Target, an actinomycete DNA-binding transcriptional regulator of the MarR family: MAEEPTGELGDLLMRVARTQRRRWRESLAPWDLSPHQARALRVVSEHDGVRLSDLAEALHIAPRSATEVADGLQERGLVERTPDPGDRRAVLLRPTDEGRRVRAEVGRARAADNEALLARLSADDRATLTRLLTALLD

Starting design, a 90-residue minibinder: PEPFSEFMVLDFIDDLIEELGVEDEEIEDAMYREMMAFFYEKYAELDELREEYPDEDDFLDALSDRESELRAAAKEYFSERFARALEERR

Modelled complex:
């Protein structure tokens, strides 16, 4: 039986999302970062000091997983831990100078990936797609 | 906090796809479909730990342990499942 038109659209949405994730995953190779490590670095860089619990919440992951991600970023010299002046039992994650540089480079790479994915669409088609996807997320 | 992050599950699936060397689009589609359904079901069941562990810290510890066990079991099962599917495509 031919697939229903609604099911085919759902499959297309998933395939586009998978394509974007694959391209993004490949584009991170120069920094040897996984997608979730890149997201974590962004979260740490966007705040003035992030507790591990705040990182876990922002990434929607378990605390142990957040610790593992933070450890990996620290081992790469991208983040550092400092004592929380407001709570001596907690530590804050902050980007290093290298972490700030890498985050900026990764941000530019993501923008380039997004543009490459959308390159075949006209400005009008991009505006329409944005409106439609936003409606689905409401 | 919520029982799981879709990003972490998607990364887990992508890692398995790479590990198995999957390049077949139909098998990739099946992996995402079957594994996402599995994790949605299992994490819904994990939310019931709130009844057993009323203390938030105890709940989060239990959740972390069960999530680790779940991911290990999922990796073993789905690795075998989809390695077999790849062999059948040869």
């Amino acid at each position: 039986m031919a697939e229903e038109p609604t099911g085919e659209l759902g499959d297309l949405l998933m395939r586009v999302a998978r394509t974007q994730r694959r391209r993004w995953r490949e584009s991170l190779a120069p920094w040897d970062l996984s997608p979730h490590q890149a997201r974590a670095l962004r979260v740490v860089s966007e705040h003035d000091g992030v507790r591990l619990s705040d990182l876990a919440e922002a990434l929607h992951i378990a605390p142990r997983s957040a610790t593992e991600v933070a450890d990996g970023l620290q081992e790469r010299g991208l983040v550092e831990r400092t004592p929380d002046p407001g709570d001596r039992r907690a530590v804050l994650l902050r980007p290093t100078d290298e972490g700030r540089r890498v985050r900026a480079e990764v941000g530019r790479a993501r923008a380039a990936d997004n543009e490459a994915l959308l390159a075949r669409l006209s400005a009008d088609d991009r505006a329409t797609l944005t409106r439609l996807l936003t409606a689905l997320l409401d | 906090p919520e029982p799981f992050s879709e990003f972490m599950v998607l990364d887990f699936i992508d890692d398995l796809i790479e590990e198995l060397g999957v390049e077949d689009e139909e098998i990739e589609d099946a992996m995402y479909r079957e594994m996402m359904a599995f994790f949605y079901e299992k994490y819904a069941e994990l939310d019931e730990l709130r009844e057993e562990y009323p203390d938030e810290d105890d709940f989060l510890d239990a959740l972390s342990d069960r999530e680790s066990e779940l991911r290990a079991a999922a990796k073993e099962y789905f690795s075998e499942r989809f390695a077999r599917a790849l062999e059948e495509r040869r």

The target site is mostly helical and rich in arginine. Its helices supply R15, R18, R21, R25, P35, H36, R39, L59, P63, R64, S65 and E68, and a loop adds H60, I61 and A62. Every structure here is computed, and each outcome is deduced from those models without any measurement. Mutations are made in the binder and compared with the working design, the best variant up to that point.

## Trial 1

S5→F and M31→F together rank worse than the starting design. They add aromatic rings to the binder's opening loop and helix 2. Neither design can be placed reliably on the target, so no contact explains the drop.

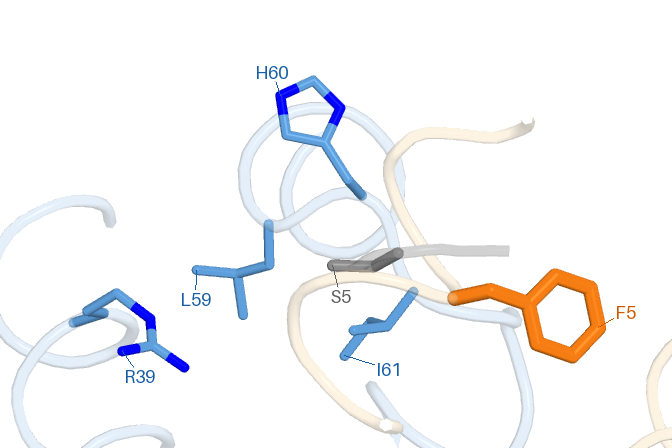
S5→F near target R39, L59, H60 and I61, with the old side chain gray, the new one orange and target residues blue. Only one of the repeated predictions is pictured each time, with dashes for its possible hydrogen bonds; the text follows the consensus of the predictions, so the two can differ.

## Trial 2

F7→D with D15→N leaves the ranking about level and is not kept. Helix 1 gains a carboxylate at one position and loses one at another, preserving its net charge. The binding mode remains uncertain.

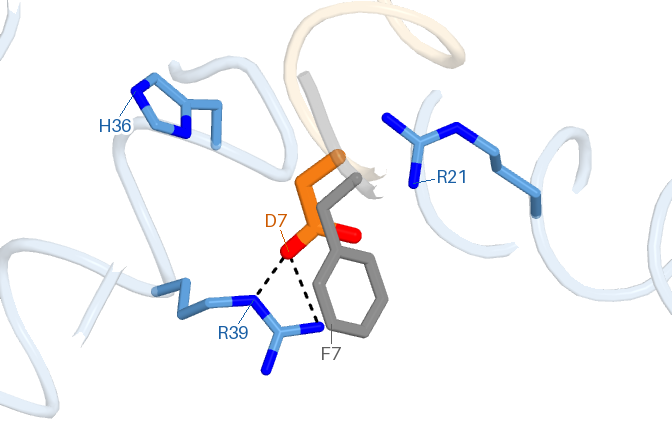
F7→D beside target R21, H36 and R39.

## Trial 3

Pairing S5→F with D15→E is predicted to weaken binding, again without a dependable model of the complex. Both variants with F5 fall behind, which hints that a small polar residue suits this loop position, although neither isolates the mutation.

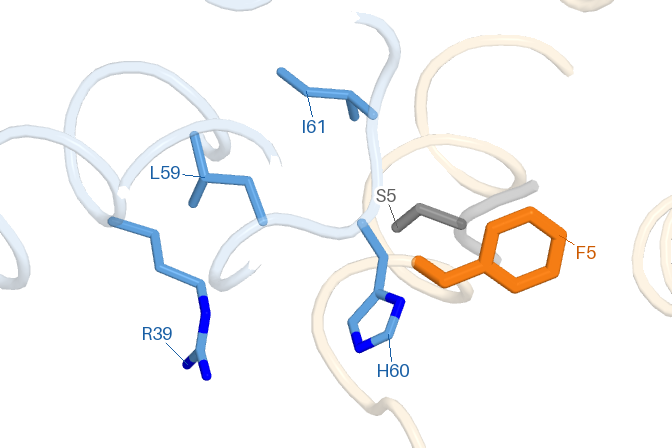
S5→F with target R39 and L59 through I61.

## Trial 4

D11→L ranks worse. Leucine replaces a helix 1 carboxylate with a branched hydrocarbon. Losing negative charge could be costly against so basic a site, but there are no trustworthy contacts to confirm this.

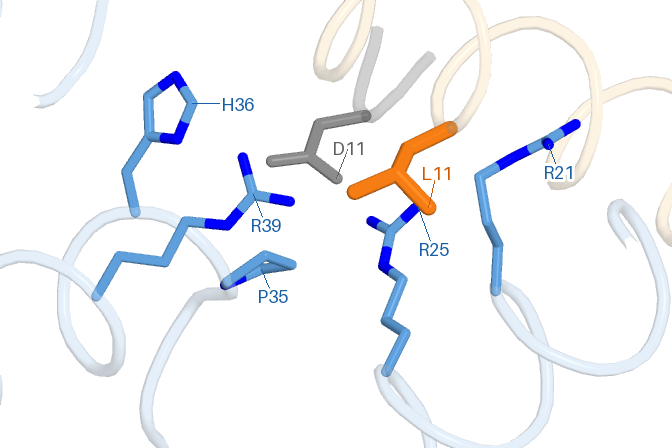
D11→L among target R21, R25, P35, H36 and R39.

## Trial 5

The combination of F4→Y and D14→S is predicted to diminish binding. It adds a hydroxyl in the loop and removes an acid from helix 1. With the binder's placement unresolved, neither can be singled out.

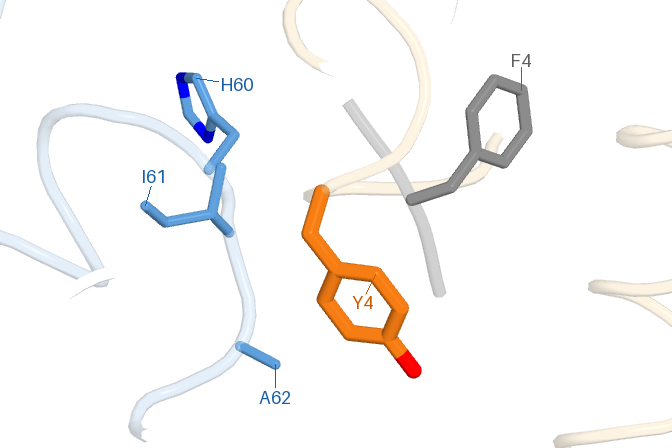
F4→Y next to target H60, I61 and A62.

## Trial 6

With M8→S, the design ranks worse. Serine offers much less nonpolar surface than methionine, so helix 1 may lose some packing, though the models are too uncertain to show where.

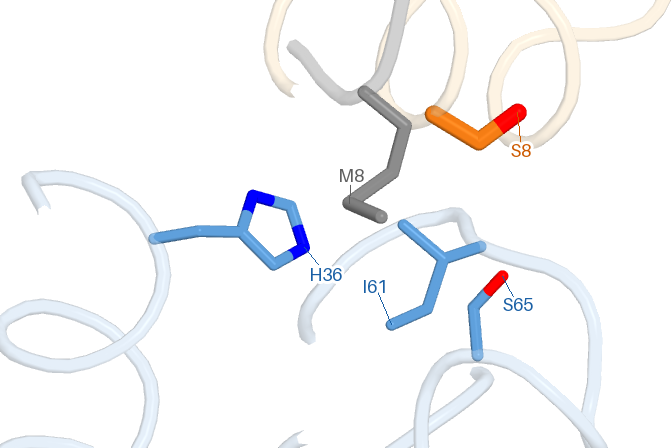
M8→S near target H36, I61 and S65.

## Trial 7

L10→F makes little difference to predicted binding. This helix 1 position stays hydrophobic while growing larger, and the binder still has no well-defined position on the target.

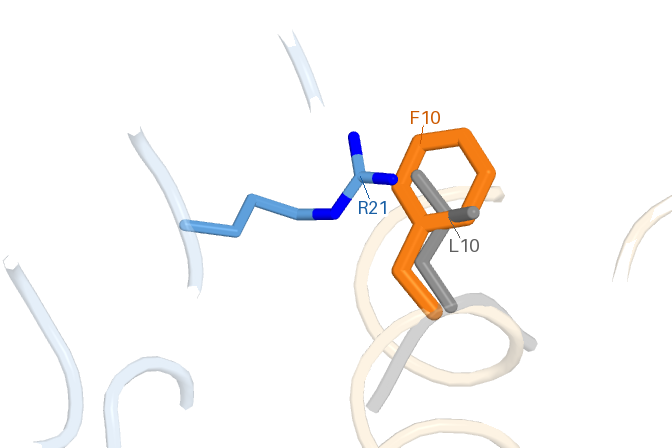
L10→F beside target R21.

## Trial 8

L10→Y also ranks about the same, and the interface stays undefined. An aromatic ring offers no evident advantage here, with or without a hydroxyl. The starting sequence remains the working design.

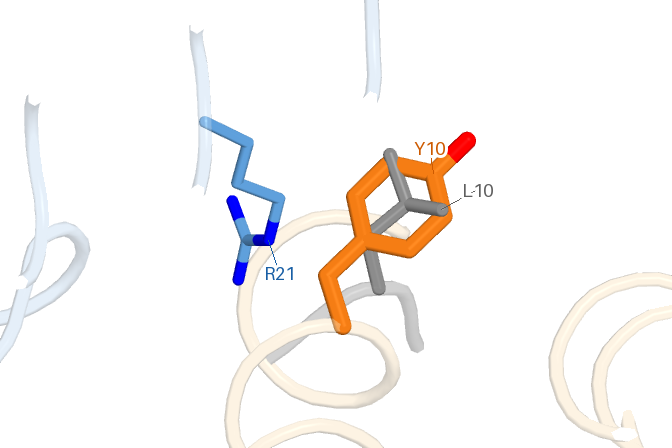
L10→Y beside target R21.

## Trial 9

F7→D and D14→E together rank far better and become the working design. The binder now docks in a defined way. D7 forms salt bridges with target R21 and R39, makes a backbone hydrogen bond to target R21 and rests against target H36. E14 lies along target R22 and R25.

An acid plausibly suits the arginines around position 7 better than phenylalanine does. However, F7→D brings no gain in trial 2, so either losing D15 cancels its benefit there or E14 contributes here.

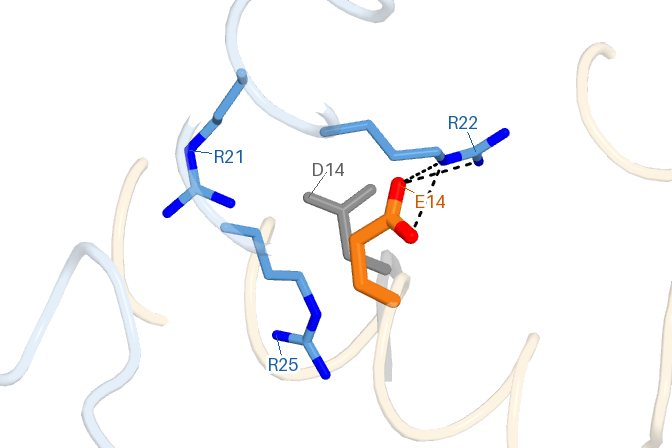
D14→E with target R21, R22 and R25.

## Trial 10

Predicted binding holds steady with L63→F, which is not retained. Either side chain at this helix 3 position sits against target A62. Nearby, binder S64 and E67 lose their hydrogen bonds to target R64 and S65, respectively, perhaps offsetting any benefit from the ring.

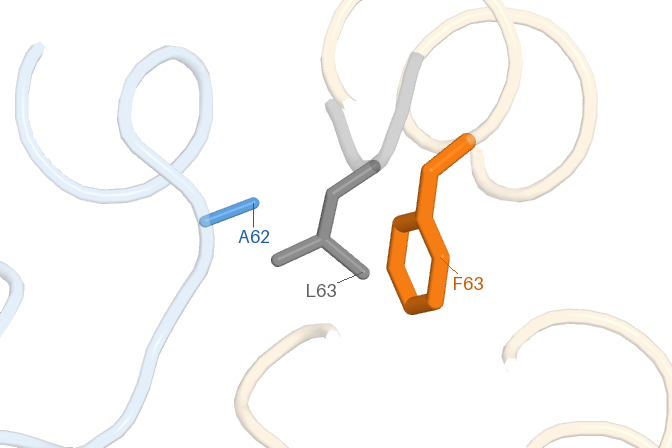
L63→F next to target A62.

## Trial 11

E14→F is predicted to weaken binding sharply. The glutamate lies against target R22 and R25, whereas the phenylalanine variant can no longer be placed with confidence. A bulky, uncharged ring is probably a poor match for this basic patch.

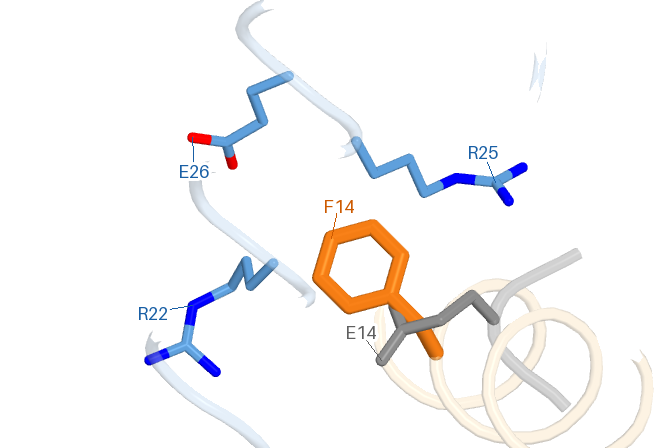
E14→F near target R22, R25 and E26.

## Trial 12

E14→D plus S64→D ranks far worse. D14 leaves target R22, stays against R25 and gains a salt bridge to R21. In helix 3, D64 keeps serine's packing and its hydrogen bond to the target R64 backbone, but the bond from its own backbone disappears. Binder E67 also loses its hydrogen bond to target S65. Disruption along helix 3 may be responsible, though this trial cannot separate the mutations.

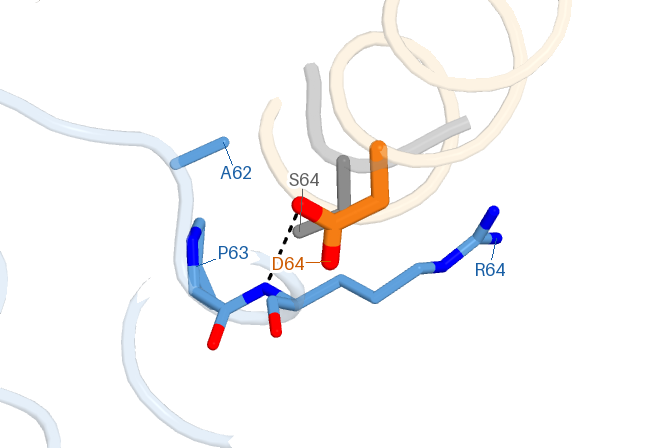
S64→D alongside target A62, P63 and R64.

## Trial 13

P3→F is predicted to boost binding and is carried forward. Proline only grazes target H60 and A62, while phenylalanine settles against target I61 and A62. The added nonpolar contact seems to outweigh the hydrogen bonds lost between binder S5 and target H60 and between binder S64 and target R64.

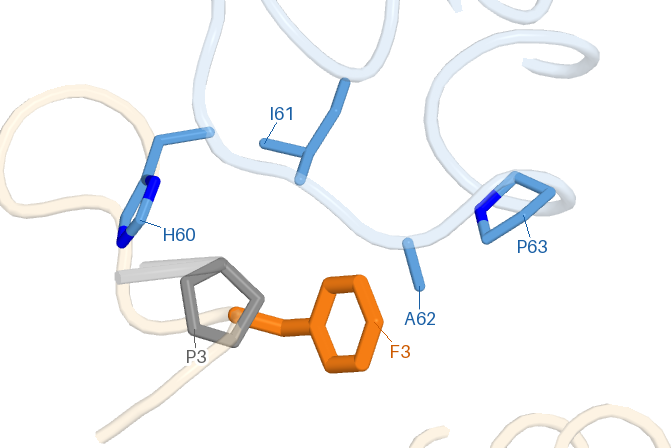
P3→F with target H60, I61, A62 and P63.

## Trial 14

R33→Q leaves the ranking essentially unchanged and is set aside. The helix 2 arginine just brushes target R18, and glutamine makes no lasting contact. The position may be too peripheral for removing a like charge to help.

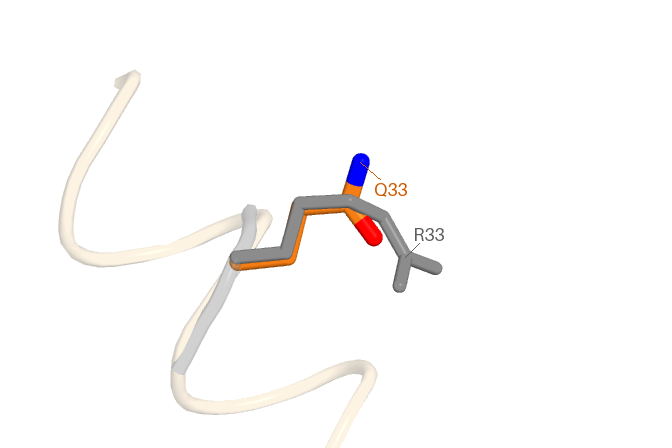
R33→Q, with no target residue close enough to draw.

## Trial 15

D11→G is predicted to diminish binding. The aspartate forms a salt bridge with target R21, hydrogen-bonds to target S34 and leans on target H36, while glycine scarcely reaches target R21 and R25. Binder E14 shifts from target R22 toward R21 and gains a salt bridge to R25, and binder Y32 loses its hydrogen bond to target R22. Together with trial 4, this suggests that the carboxylate at position 11 matters.

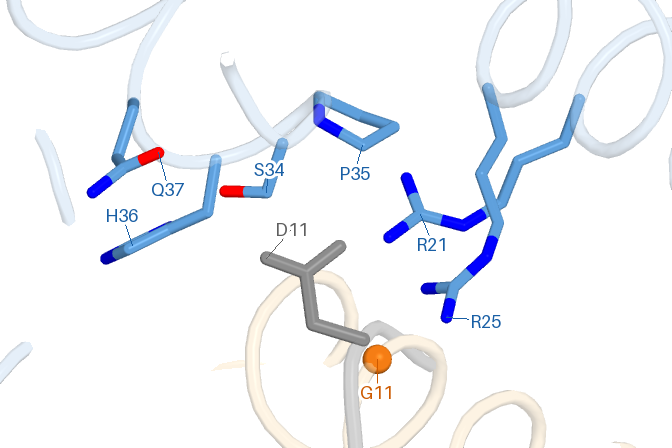
D11→G among target R21, R25 and S34 through Q37.

## Trial 16

L63→Y ranks better and joins the working design. Leucine by now makes only glancing contact with target A62, and tyrosine packs against it. Binder F3 also reaches target P63, and binder F4 pairs its backbone with that of target H60, although binder Y32 loses its hydrogen bond to target R22.

Phenylalanine gives no such gain in trial 10. The difference could lie in the hydroxyl or in the presence of F3.

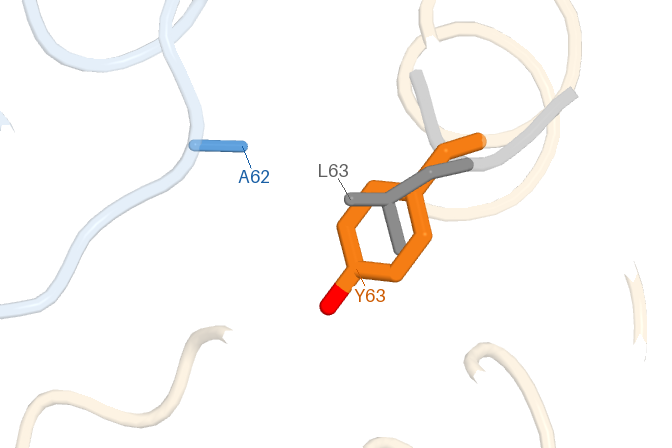
L63→Y next to target A62.

## Trial 17

Combining E14→D with S68→K is predicted to strengthen binding, and both are kept. Binder S68 has no stable partner on the target, whereas the longer, positive K68 forms a salt bridge with target E68. D14 preserves the glutamate's salt bridge to target R21 and contact with R25, but leaves R22.

Binder D11 trades target S34 and H36 for packing against P35 and a salt bridge to R39, and binder D7 also moves off target H36. The new lysine pairing is a plausible source of the gain, but it is not tested alone. Since D14 is tolerated here, S64→D becomes the likelier cause of the drop in trial 12.

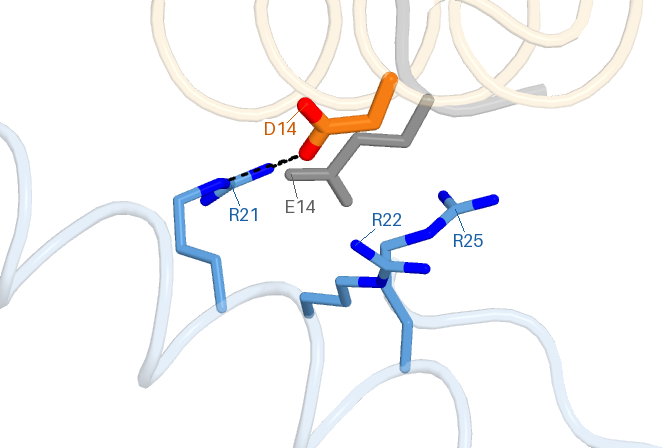
E14→D with target R21, R22 and R25.

## Trial 18

With F3→E and Y63→L, the design ranks far worse. E3 still meets target I61 and A62 but no longer P63, and binder L63 has no consistent target contact. Binder F4 loses its backbone pairing with target H60, and binder D57 loses both its hydrogen bond and its salt bridge to target R64. Removing both rings appears to loosen the hold around the target loop, in line with their separate gains in trials 13 and 16.

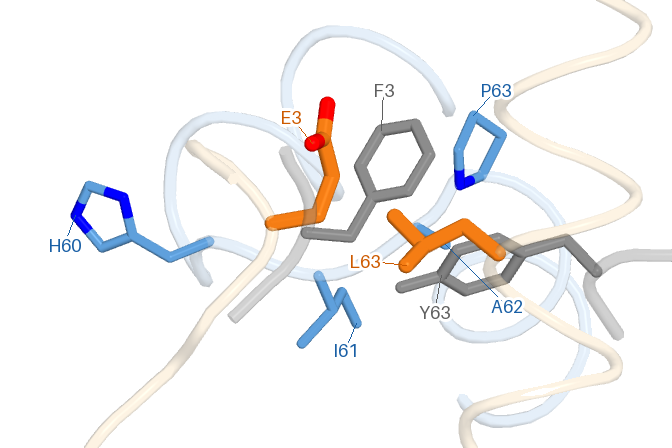
F3→E and Y63→L around target H60, I61, A62 and P63.

## Trial 19

E25→P has no appreciable effect on the ranking, so the working design stands. A salt bridge from helix 2 to target R15 gives way to a faint contact, suggesting that this charge pair contributes little.

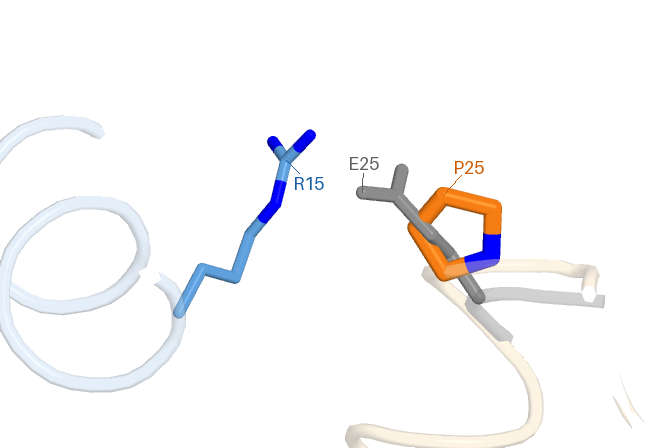
E25→P beside target R15.

## Final design

The best design overall is the one from trial 17: PEFFSEDMVLDFIDDLIEELGVEDEEIEDAMYREMMAFFYEKYAELDELREEYPDEDDFLDAYSDREKELRAAAKEYFSERFARALEERR

It differs from the start by P3→F, F7→D, L63→Y and S68→K, with position 14 back at aspartate. It ranks far better than the starting design, and its interface is predicted with confidence.

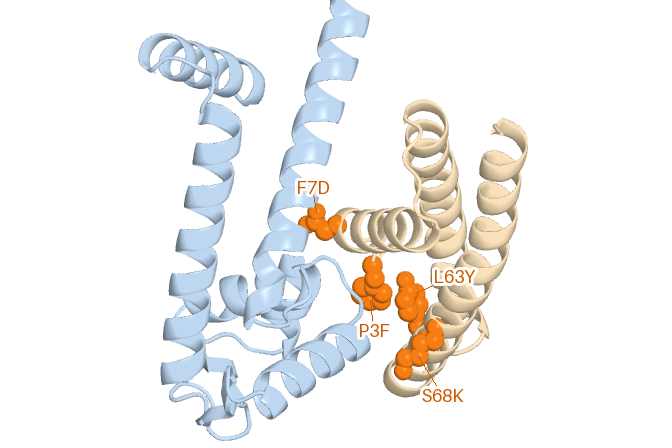
The final complex, with the target pale blue, the binder pale orange and side chains that differ from the start as orange spheres.

## What this target wants

The predictions favor an acidic face on helix 1. Binder D7 and D11 pair with target R21 and R39, binder D14 with target R21, and binder D15 and E18 with target R25. Position 14 accepts aspartate or glutamate. Among these acids, binder M8 packs against target H36 and is preferred to serine.

Around target I61, A62 and P63, the models favor aromatic packing from phenylalanine at binder position 3 and tyrosine at 63, supported by backbone bonds from binder F4 and S5 to target H60. Helix 3 adds complementary charges: binder D57 and D61 meet target R64, and binder K68 meets target E68, though none is tested individually. The substitutions tried at binder positions 10, 25 and 33 matter little.

To preserve predicted binding, avoid removing the acid at position 11, placing phenylalanine at 14 or stripping the rings from 3 and 63. On the less direct evidence of paired mutations, the predictions also favor small, neutral serines at binder positions 5 and 64 over phenylalanine and aspartate, respectively.